Antibody Design Against an FeS Cluster Biogenesis Protein

The target is an FeS cluster biogenesis domain-containing protein from Coccomyxa: MDSEPAAADHPAAMVKLSDAAVKRLRHVLETAASKDEIALRLTVEAGGCSGFSYKFDLGSGPTEDDYVVDCDGQKLIIDSVSHEFVKGATVDFADELIKSTFEVVDNPNAGGKCGCGSSFTPKDL

The starting antibody Fv, with its heavy chain (HC) and light chain (LC) each numbered sequentially, is: VH: EVQLEESGPELVKPGASVKISCKASGYTRKRQLFNWLRQKPGQGLEWIGWVFPKARIYNEKFKDKATLTADTSSSIVYMHLSSLTSDDNAVYFCTRSYGHRWLYYWGEGTLLTVSS VL: DILMTQTPLSLPVSLGDQASISCRSSQSLFHKPNGRSVEWYLQKPGQSPTLLIYKISNRLSGVPDRFSGSGSGTDFTLKISRVEAEDLGVYYCFQYNDMLFTFGAGTKLEVK

Structure prediction before any mutation:
Amino acid sequence: MDSEPAAADHPAAMVKLSDAAVKRLRHVLETAASKDEIALRLTVEAGGCSGFSYKFDLGSGPTEDDYVVDCDGQKLIIDSVSHEFVKGATVDFADELIKSTFEVVDNPNAGGKCGCGSSFTPKDL
Amino acid sequence: EVQLEESGPELVKPGASVKISCKASGYTRKRQLFNWLRQKPGQGLEWIGWVFPKARIYNEKFKDKATLTADTSSSIVYMHLSSLTSDDNAVYFCTRSYGHRWLYYWGEGTLLTVSS
Amino acid sequence: DILMTQTPLSLPVSLGDQASISCRSSQSLFHKPNGRSVEWYLQKPGQSPTLLIYKISNRLSGVPDRFSGSGSGTDFTLKISRVEAEDLGVYYCFQYNDMLFTFGAGTKLEVK
Repeated sequence: MDSEPAAADHPAAMVKLSDAAVKRLRHVLETAASKDEIALRLTVEAGGCSGFSYKFDLGSGPTEDDYVVDCDGQKLIIDSVSHEFVKGATVDFADELIKSTFEVVDNPNAGGKCGCGSSFTPKDL
Repeated sequence: EVQLEESGPELVKPGASVKISCKASGYTRKRQLFNWLRQKPGQGLEWIGWVFPKARIYNEKFKDKATLTADTSSSIVYMHLSSLTSDDNAVYFCTRSYGHRWLYYWGEGTLLTVSS
Repeated sequence: DILMTQTPLSLPVSLGDQASISCRSSQSLFHKPNGRSVEWYLQKPGQSPTLLIYKISNRLSGVPDRFSGSGSGTDFTLKISRVEAEDLGVYYCFQYNDMLFTFGAGTKLEVK
């Protein structure tokens, strides 16, 4: 009774996958040689125009410290530090004429962004 | 079991610099956050900054005093303190996170004495 | 920066008494995605601090149930229902909103 998972905190701390992001992940899995090992990882790193940047990688599934978003079997995994910087945000997929990329939108933790959209300044910094 | 081993006590002269280390041992995880904190004699805890593999954030008060670095291959973090004065006399703690509990594991502290 | 104002700074008690320690943040911690970003630590004499309560009200495993945390918005409270000798020391509230960390000044719980 007393050992509830920390991942079920506040709904506003959730990270969402847009319909476009879910669709893209499903497509990636349908074309992959091994579906069991594919998950999307979002990492916040130092760097970029605005001091921090979002990095997306495909790779193995979560560790026990990861925040996991599961939508229709498609998983987004975020380490605990990165989660603090992106909680409440949405992961979207932009499919444009000359580039296709996952991106973070509607991030309530961001004070500003570089023009390219892949960097941000945390609030209060 | 995770243990944090800080480097031993330091006695230095005013104006000098010092580099304090913190090594995590036991079961360690990828992408864990380390903090450095200060506690002056008889006073409360002050957060200096944290380091994560490719990110750092500093308390504004300490950004010109402390530099935090990490050796990502060995689970060791360092704090370099510069231009030391007697105002820097304190015990310096390192901590390591566990999930969203950012100060879960604590070192025993490193006593820094700046001789007057 | 979010300031954490802790009261009282000194709390003399008799063993067996109830103790209550207050912490107030300079801005609301509840309305943001991280609305549970408050922890309580105990530092016993001569020791490193240890975590007692995380996410406002969750006791860490091994912490006696006489400890309870509560609060929301800007007001947070740690209560000890029956103070024992092992509870003596300095209690700190701590917040990590936006990954910028601050502590309260501490409350020394001591025998009067």

All structures and binding changes here are computed predictions, and none has been confirmed by measurement.

1. Problem: In CDR-H3, the backbone of HC Gly99 hydrogen-bonds to target Ser80. What happens on changing glycine 99 to leucine? Solution: The variant ranks worse, so the starting design remains the reference. It cannot be placed reliably on the target. The loop may need glycine's small size or backbone freedom here.

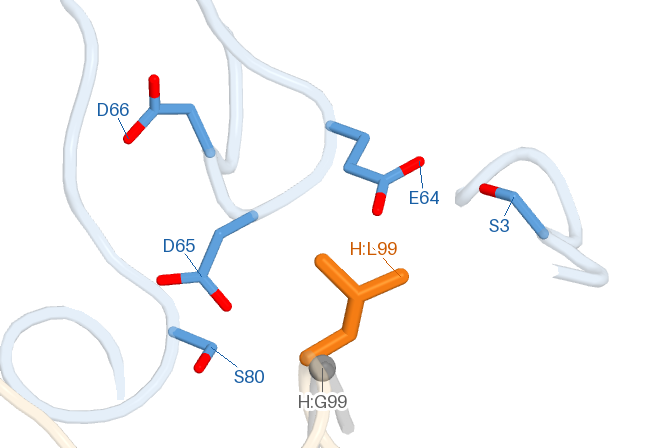
HC glycine 99 to leucine, with the old side chain gray, the new one orange, and target residues including Glu64, Asp65 and Ser80 blue. In every panel, a dashed line is a polar contact in that particular model; the text goes by what most predictions agree on, which may be fewer bonds.

2. Problem: LC Met99, in CDR-L3, rests against target Glu84 and Phe85. Does changing methionine 99 to glutamate suit these neighbors? Solution: A large predicted loss rules it out. No dependable binding geometry emerges, but a carboxylate would plausibly repel target Glu84 and make a poor partner for the aromatic ring.

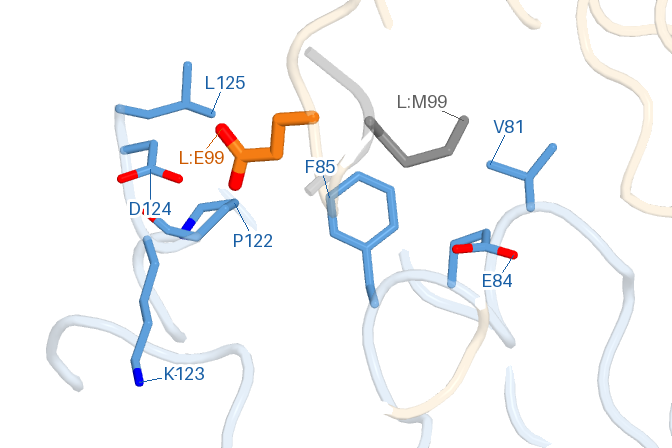
LC methionine 99 to glutamate, overlaid on the earlier pose near target Glu84 and Phe85.

3. Problem: In CDR-H1, HC Tyr27 grazes target Glu64, while HC Arg31 contacts target Asp79 and lies near the like-charged target Arg41. How does the design fare with tyrosine 27 to asparagine plus arginine 31 to glutamine? Solution: It is predicted to bind worse and is dropped. Its placement is uncertain. Losing a positive charge near an acidic surface may outweigh any relief from repulsion, though either replacement could be responsible.

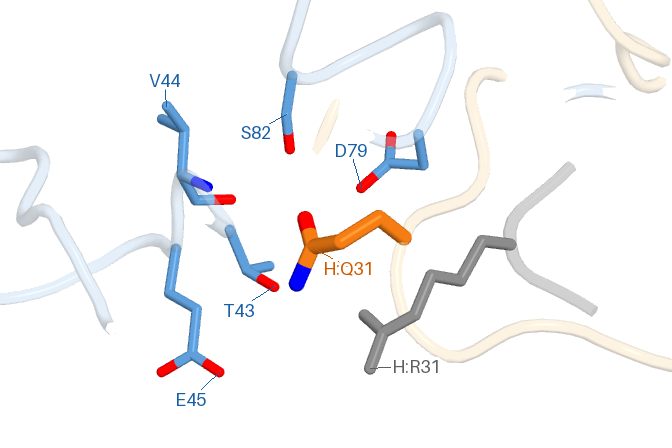
HC arginine 31 to glutamine, with target Thr43, Glu45 and Asp79.

4. Problem: Consider again LC Met99, against target Glu84 and Phe85. What about methionine 99 to valine? Solution: This ranks far worse and is also rejected, with no trustworthy pose. Since both glutamate and valine fare badly, the site probably needs methionine's combination of reach, flexibility and nonpolar character.

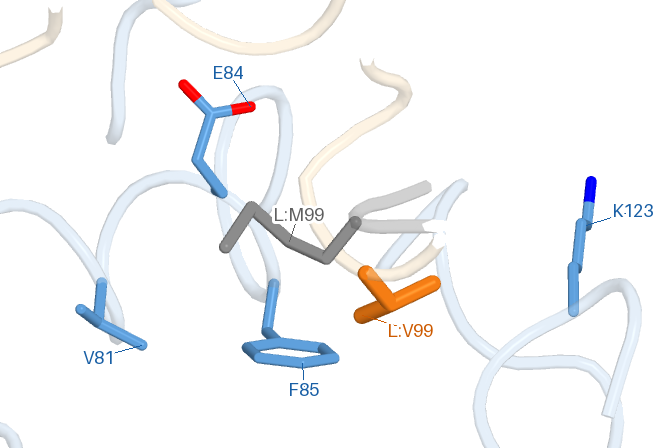
LC methionine 99 to valine, overlaid on the earlier pose near target Val81, Glu84 and Phe85.

5. Problem: HC Leu33, in CDR-H1, contacts Val81 on a short target helix. What follows from leucine 33 to aspartate? Solution: The replacement is predicted to be severely damaging, and leucine stays. The complex cannot be modelled with confidence. Burying a charge against valine would likely cost hydration and give no polar partner in return.

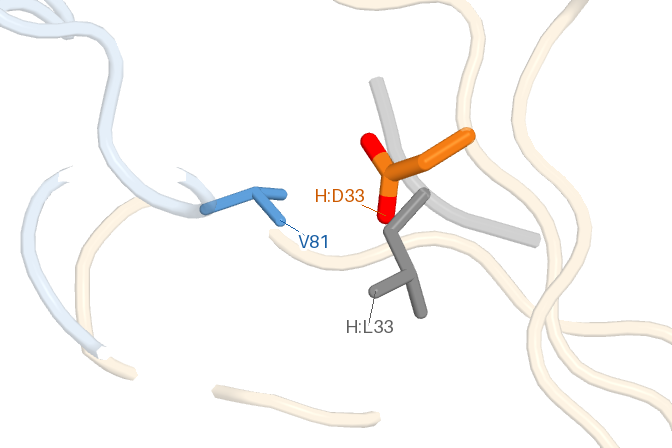
HC leucine 33 to aspartate, overlaid on the earlier pose beside target Val81.

6. Problem: In CDR-H2, HC Phe52 lies against target Asp79 and Val81. How does phenylalanine 52 to arginine compare? Solution: It is expected to enhance affinity and becomes the reference. Arginine keeps the contact with target Val81, forms a salt bridge with target Asp79 and hydrogen-bonds to target Ser82. Its nonpolar stem and charged tip seem to suit this mixed surface, even though HC His100 loses its hydrogen bond to target His83.

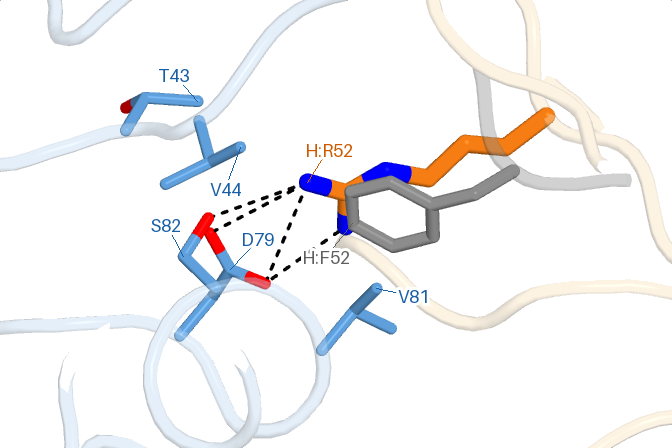
HC phenylalanine 52 to arginine, with target Asp79, Val81 and Ser82.

7. Problem: HC Gly99 still has its backbone hydrogen bond to target Ser80. What does glycine 99 to histidine do? Solution: It brings a predicted loss and is discarded. Histidine contacts target Glu64 and hydrogen-bonds to target Asp65, and HC Arg52 gains a bond to the backbone of target Val44. The Ser80 bond disappears, however. As with leucine, a bulky side chain may disturb the loop.

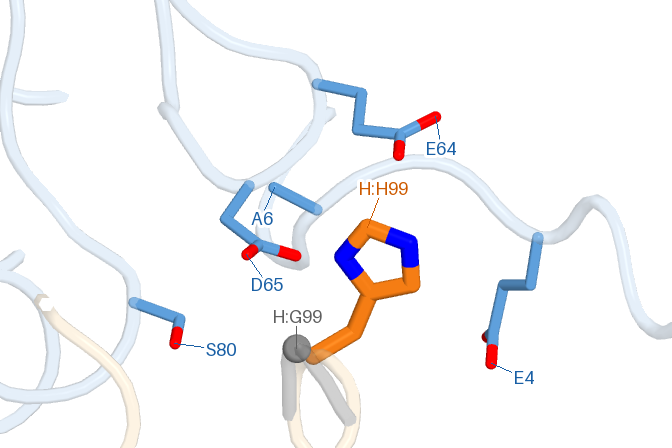
HC glycine 99 to histidine, with target Glu64, Asp65 and Ser80.

8. Problem: LC Leu100, in CDR-L3, touches Asp124 and Leu125 at the target's C-terminus. What is the effect of leucine 100 to lysine? Solution: The variant ranks better and takes over as the reference. Yet lysine only brushes target Asp124, and HC Ile57 loses contact with target Leu125. The contacts do not explain the gain, though general attraction to the acidic tail might contribute.

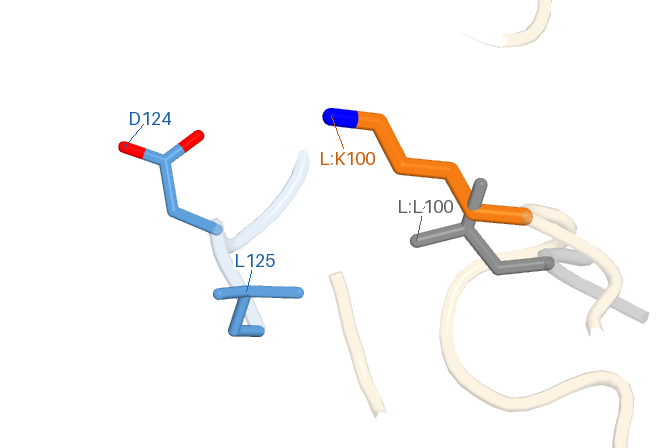
LC leucine 100 to lysine, with target Asp124 and Leu125.

9. Problem: HC Tyr104, in CDR-H3, makes no lasting contact with the target. Does changing tyrosine 104 to histidine matter? Solution: It is expected to reduce affinity, so tyrosine is retained. Histidine makes no steady contact either. Elsewhere, HC Tyr98 gains a bond to the backbone of target Asp2 and LC Asp98 meets target Asp124, while HC Arg31 loses a hydrogen bond to target Thr63. The effect is presumably indirect, perhaps through loop shape.

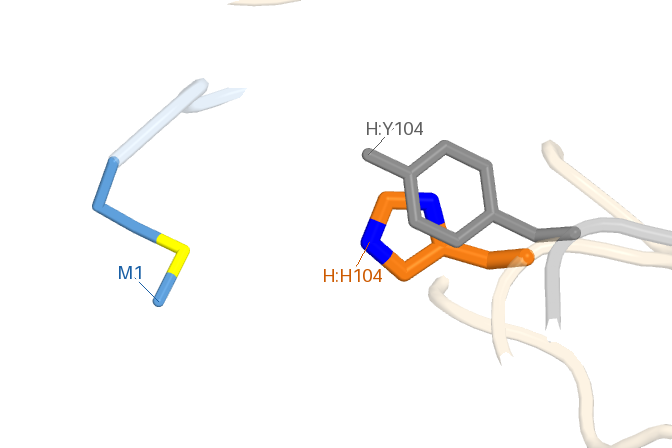
HC tyrosine 104 to histidine, with target Met1.

10. Problem: LC Asn34, in CDR-L1, makes only glancing contact with target Lys87. How does asparagine 34 to serine fare? Solution: It is predicted to be tolerated, ranking about level with the reference, and is not adopted. Serine hydrogen-bonds to target Lys87, but such a bond may merely replace one made with water.

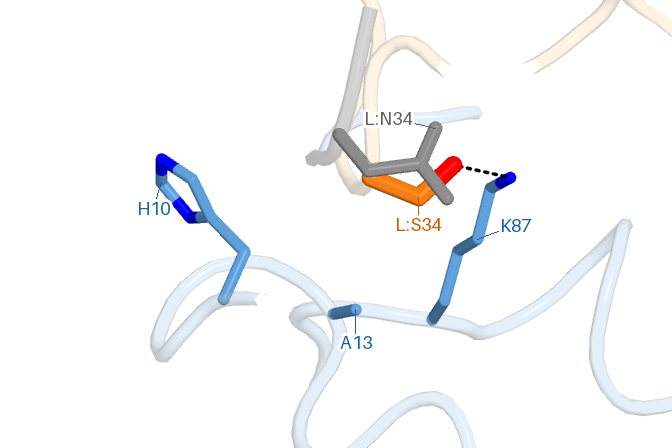
LC asparagine 34 to serine, with target His10, Ala13 and Lys87.

11. Problem: LC Asn34 skims target Lys87, and LC Asp98, in CDR-L3, contacts target Lys123. What comes of asparagine 34 to isoleucine together with aspartate 98 to arginine? Solution: The pair is predicted to be advantageous, and both enter the reference. Isoleucine hydrogen-bonds to target Lys87 through its backbone. Arginine forms a salt bridge with target Asp124 while still lying against the like-charged target Lys123. The charge reversal is an appealing explanation, but neither replacement is isolated.

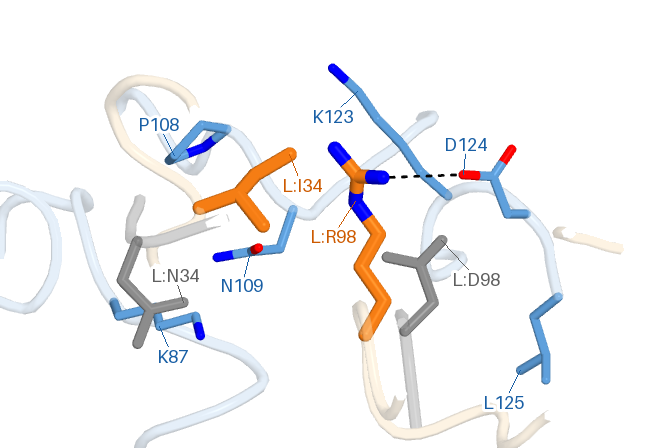
LC asparagine 34 to isoleucine and aspartate 98 to arginine, with target Lys87, Lys123 and Asp124.

12. Problem: LC Ile34 has its backbone bond to target Lys87, and LC Tyr96, in CDR-L3, leans on target Glu84. What if we combine isoleucine 34 to tyrosine with tyrosine 96 to phenylalanine? Solution: The design ranks worse, and the reference stands. LC Tyr34 only skims target Lys87, Pro108 and Asn109, LC Phe96 hardly reaches target Glu84, and HC Arg31 loses its bond to target Thr63. The fit appears looser, but the blame cannot be divided.

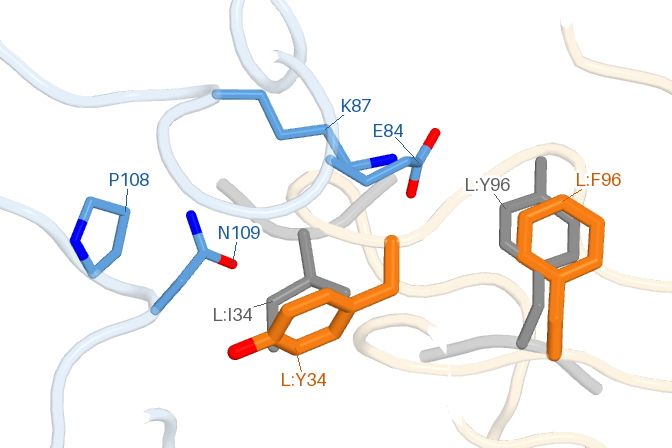
LC isoleucine 34 to tyrosine and tyrosine 96 to phenylalanine, with target Glu84, Lys87 and Pro108.

13. Problem: LC Gly35, in CDR-L1, has no persistent target contact, whereas LC Arg98 touches target Lys123 and pairs with target Asp124. What results from glycine 35 to alanine plus arginine 98 to leucine? Solution: The variant is predicted to bind far worse, so neither is kept. Its pose is unresolved. Leucine cannot form the salt bridge, and alanine may constrain its loop, so either or both could matter.

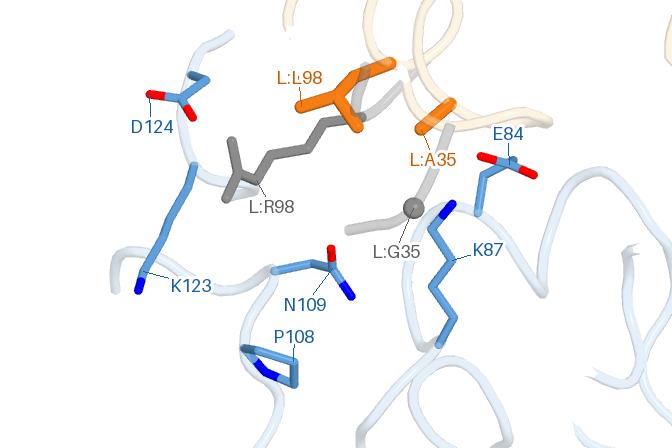
LC glycine 35 to alanine and arginine 98 to leucine, with target Lys87, Lys123 and Asp124.

14. Problem: HC Gln32, in CDR-H1, hydrogen-bonds to target Asp65. What do you expect from glutamine 32 to lysine? Solution: The predicted loss is large, and glutamine remains. No reliable pose shows why. Although lysine complements aspartate in charge, the site may need the amide's geometry, or may already hold enough positive charge from HC Arg29 and Arg31.

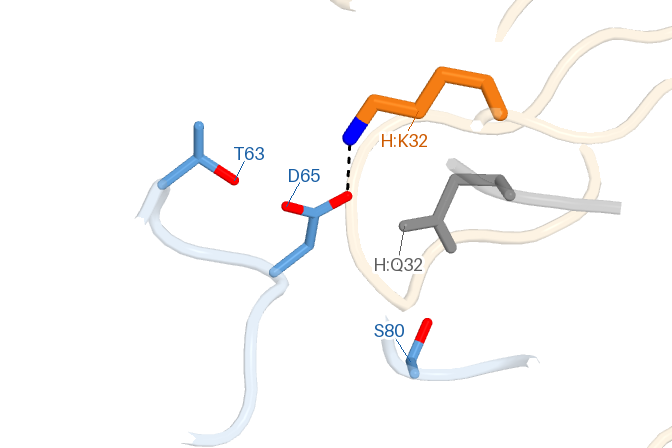
HC glutamine 32 to lysine, with target Thr63, Asp65 and Ser80.

15. Problem: In the present reference, HC Gly99 only lightly touches target Asp65 and Ser80. How does glycine 99 to histidine fare in this setting? Solution: Again it ranks worse and is set aside. Histidine bonds to target Asp65 and, through its backbone, to target Ser80. HC Gln32 also gains a bond to target Ser80, and LC Ile2 reaches target Leu125. However, the HC Arg31 bond to target Thr63 and the LC Arg98 salt bridge both vanish, suggesting that accommodating the side chain shifts the wider interface.

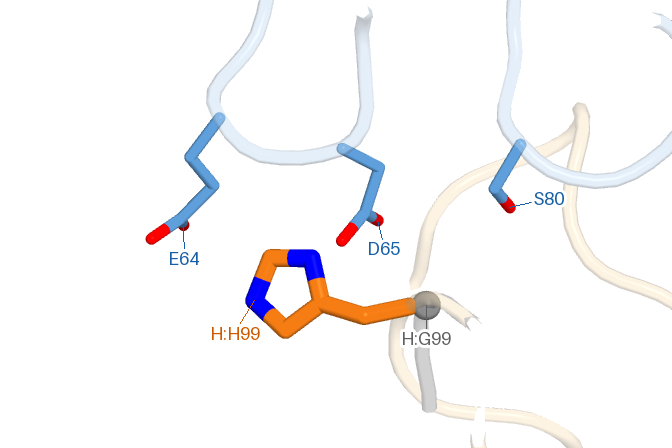
HC glycine 99 to histidine, with target Glu64, Asp65 and Ser80.

16. Problem: HC Trp50, in CDR-H2, covers target Val81 and Phe85, while the LC Ile34 backbone bonds to target Lys87. How do tryptophan 50 to tyrosine and isoleucine 34 to arginine fare together? Solution: They are expected to reduce affinity sharply and are rejected. No convincing pose is found. The smaller ring may cover the hydrophobic patch less well, and arginine may repel target Lys87, but these effects cannot be separated.

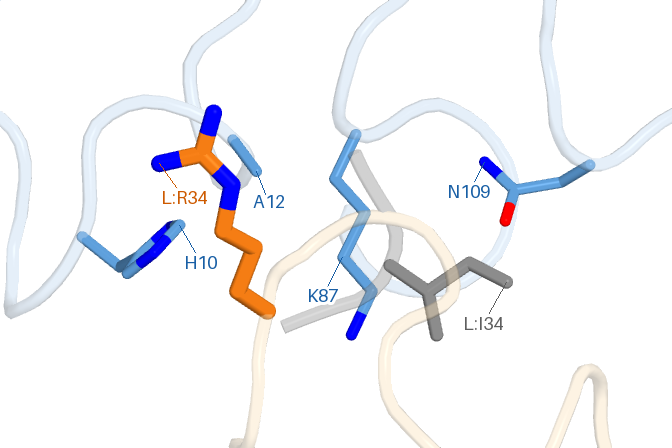
LC isoleucine 34 to arginine, overlaid on the earlier pose near target Lys87 and Asn109.

The best design is the reference from round 11, carrying HC Arg52 and LC Ile34, Arg98 and Lys100. It ranks far better than the start, with moderate confidence in its predicted interface: VH: EVQLEESGPELVKPGASVKISCKASGYTRKRQLFNWLRQKPGQGLEWIGWVRPKARIYNEKFKDKATLTADTSSSIVYMHLSSLTSDDNAVYFCTRSYGHRWLYYWGEGTLLTVSS VL: DILMTQTPLSLPVSLGDQASISCRSSQSLFHKPIGRSVEWYLQKPGQSPTLLIYKISNRLSGVPDRFSGSGSGTDFTLKISRVEAEDLGVYYCFQYNRMKFTFGAGTKLEVK

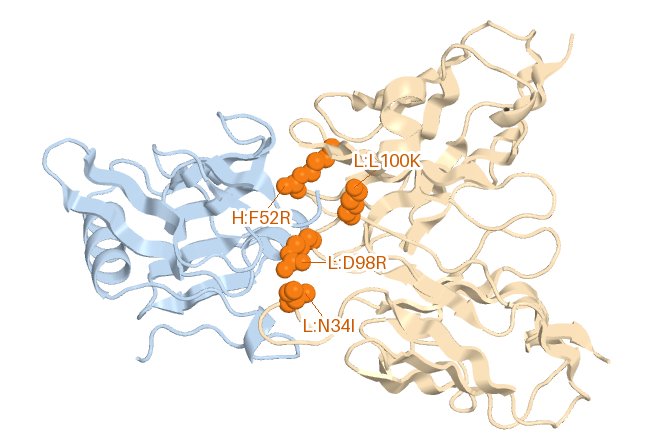
The final complex, with the target pale blue, the binder pale orange and side chains that differ from the start as orange spheres.

What does this target want? The predictions favor a nonpolar center around target Val81 and Phe85, supplied by HC Leu33, Trp50 and Ile57 and the long, flexible LC Met99. HC His100, HC Trp102 and LC Tyr96 flank the same helix at target Glu84.

Around that center, they favor well-placed positive charges: HC Arg29 at target Glu64 and Asp65, HC Arg52 at target Asp79, and LC Lys100 near the tail, where it contacts target Leu125 in the final model. LC Arg98 at target Asp124 fits this pattern, although its benefit is seen only alongside LC Ile34. Target Asp65 also takes a neutral amide partner, HC Gln32.

The predictions argue against acidic residues in the nonpolar center, valine at LC 99, bulk at HC 99, lysine at HC 32 and histidine at HC 104. Neither an extra hydrogen bond nor an opposite charge guarantees a predicted gain, so each replacement must be judged by how the whole interface responds.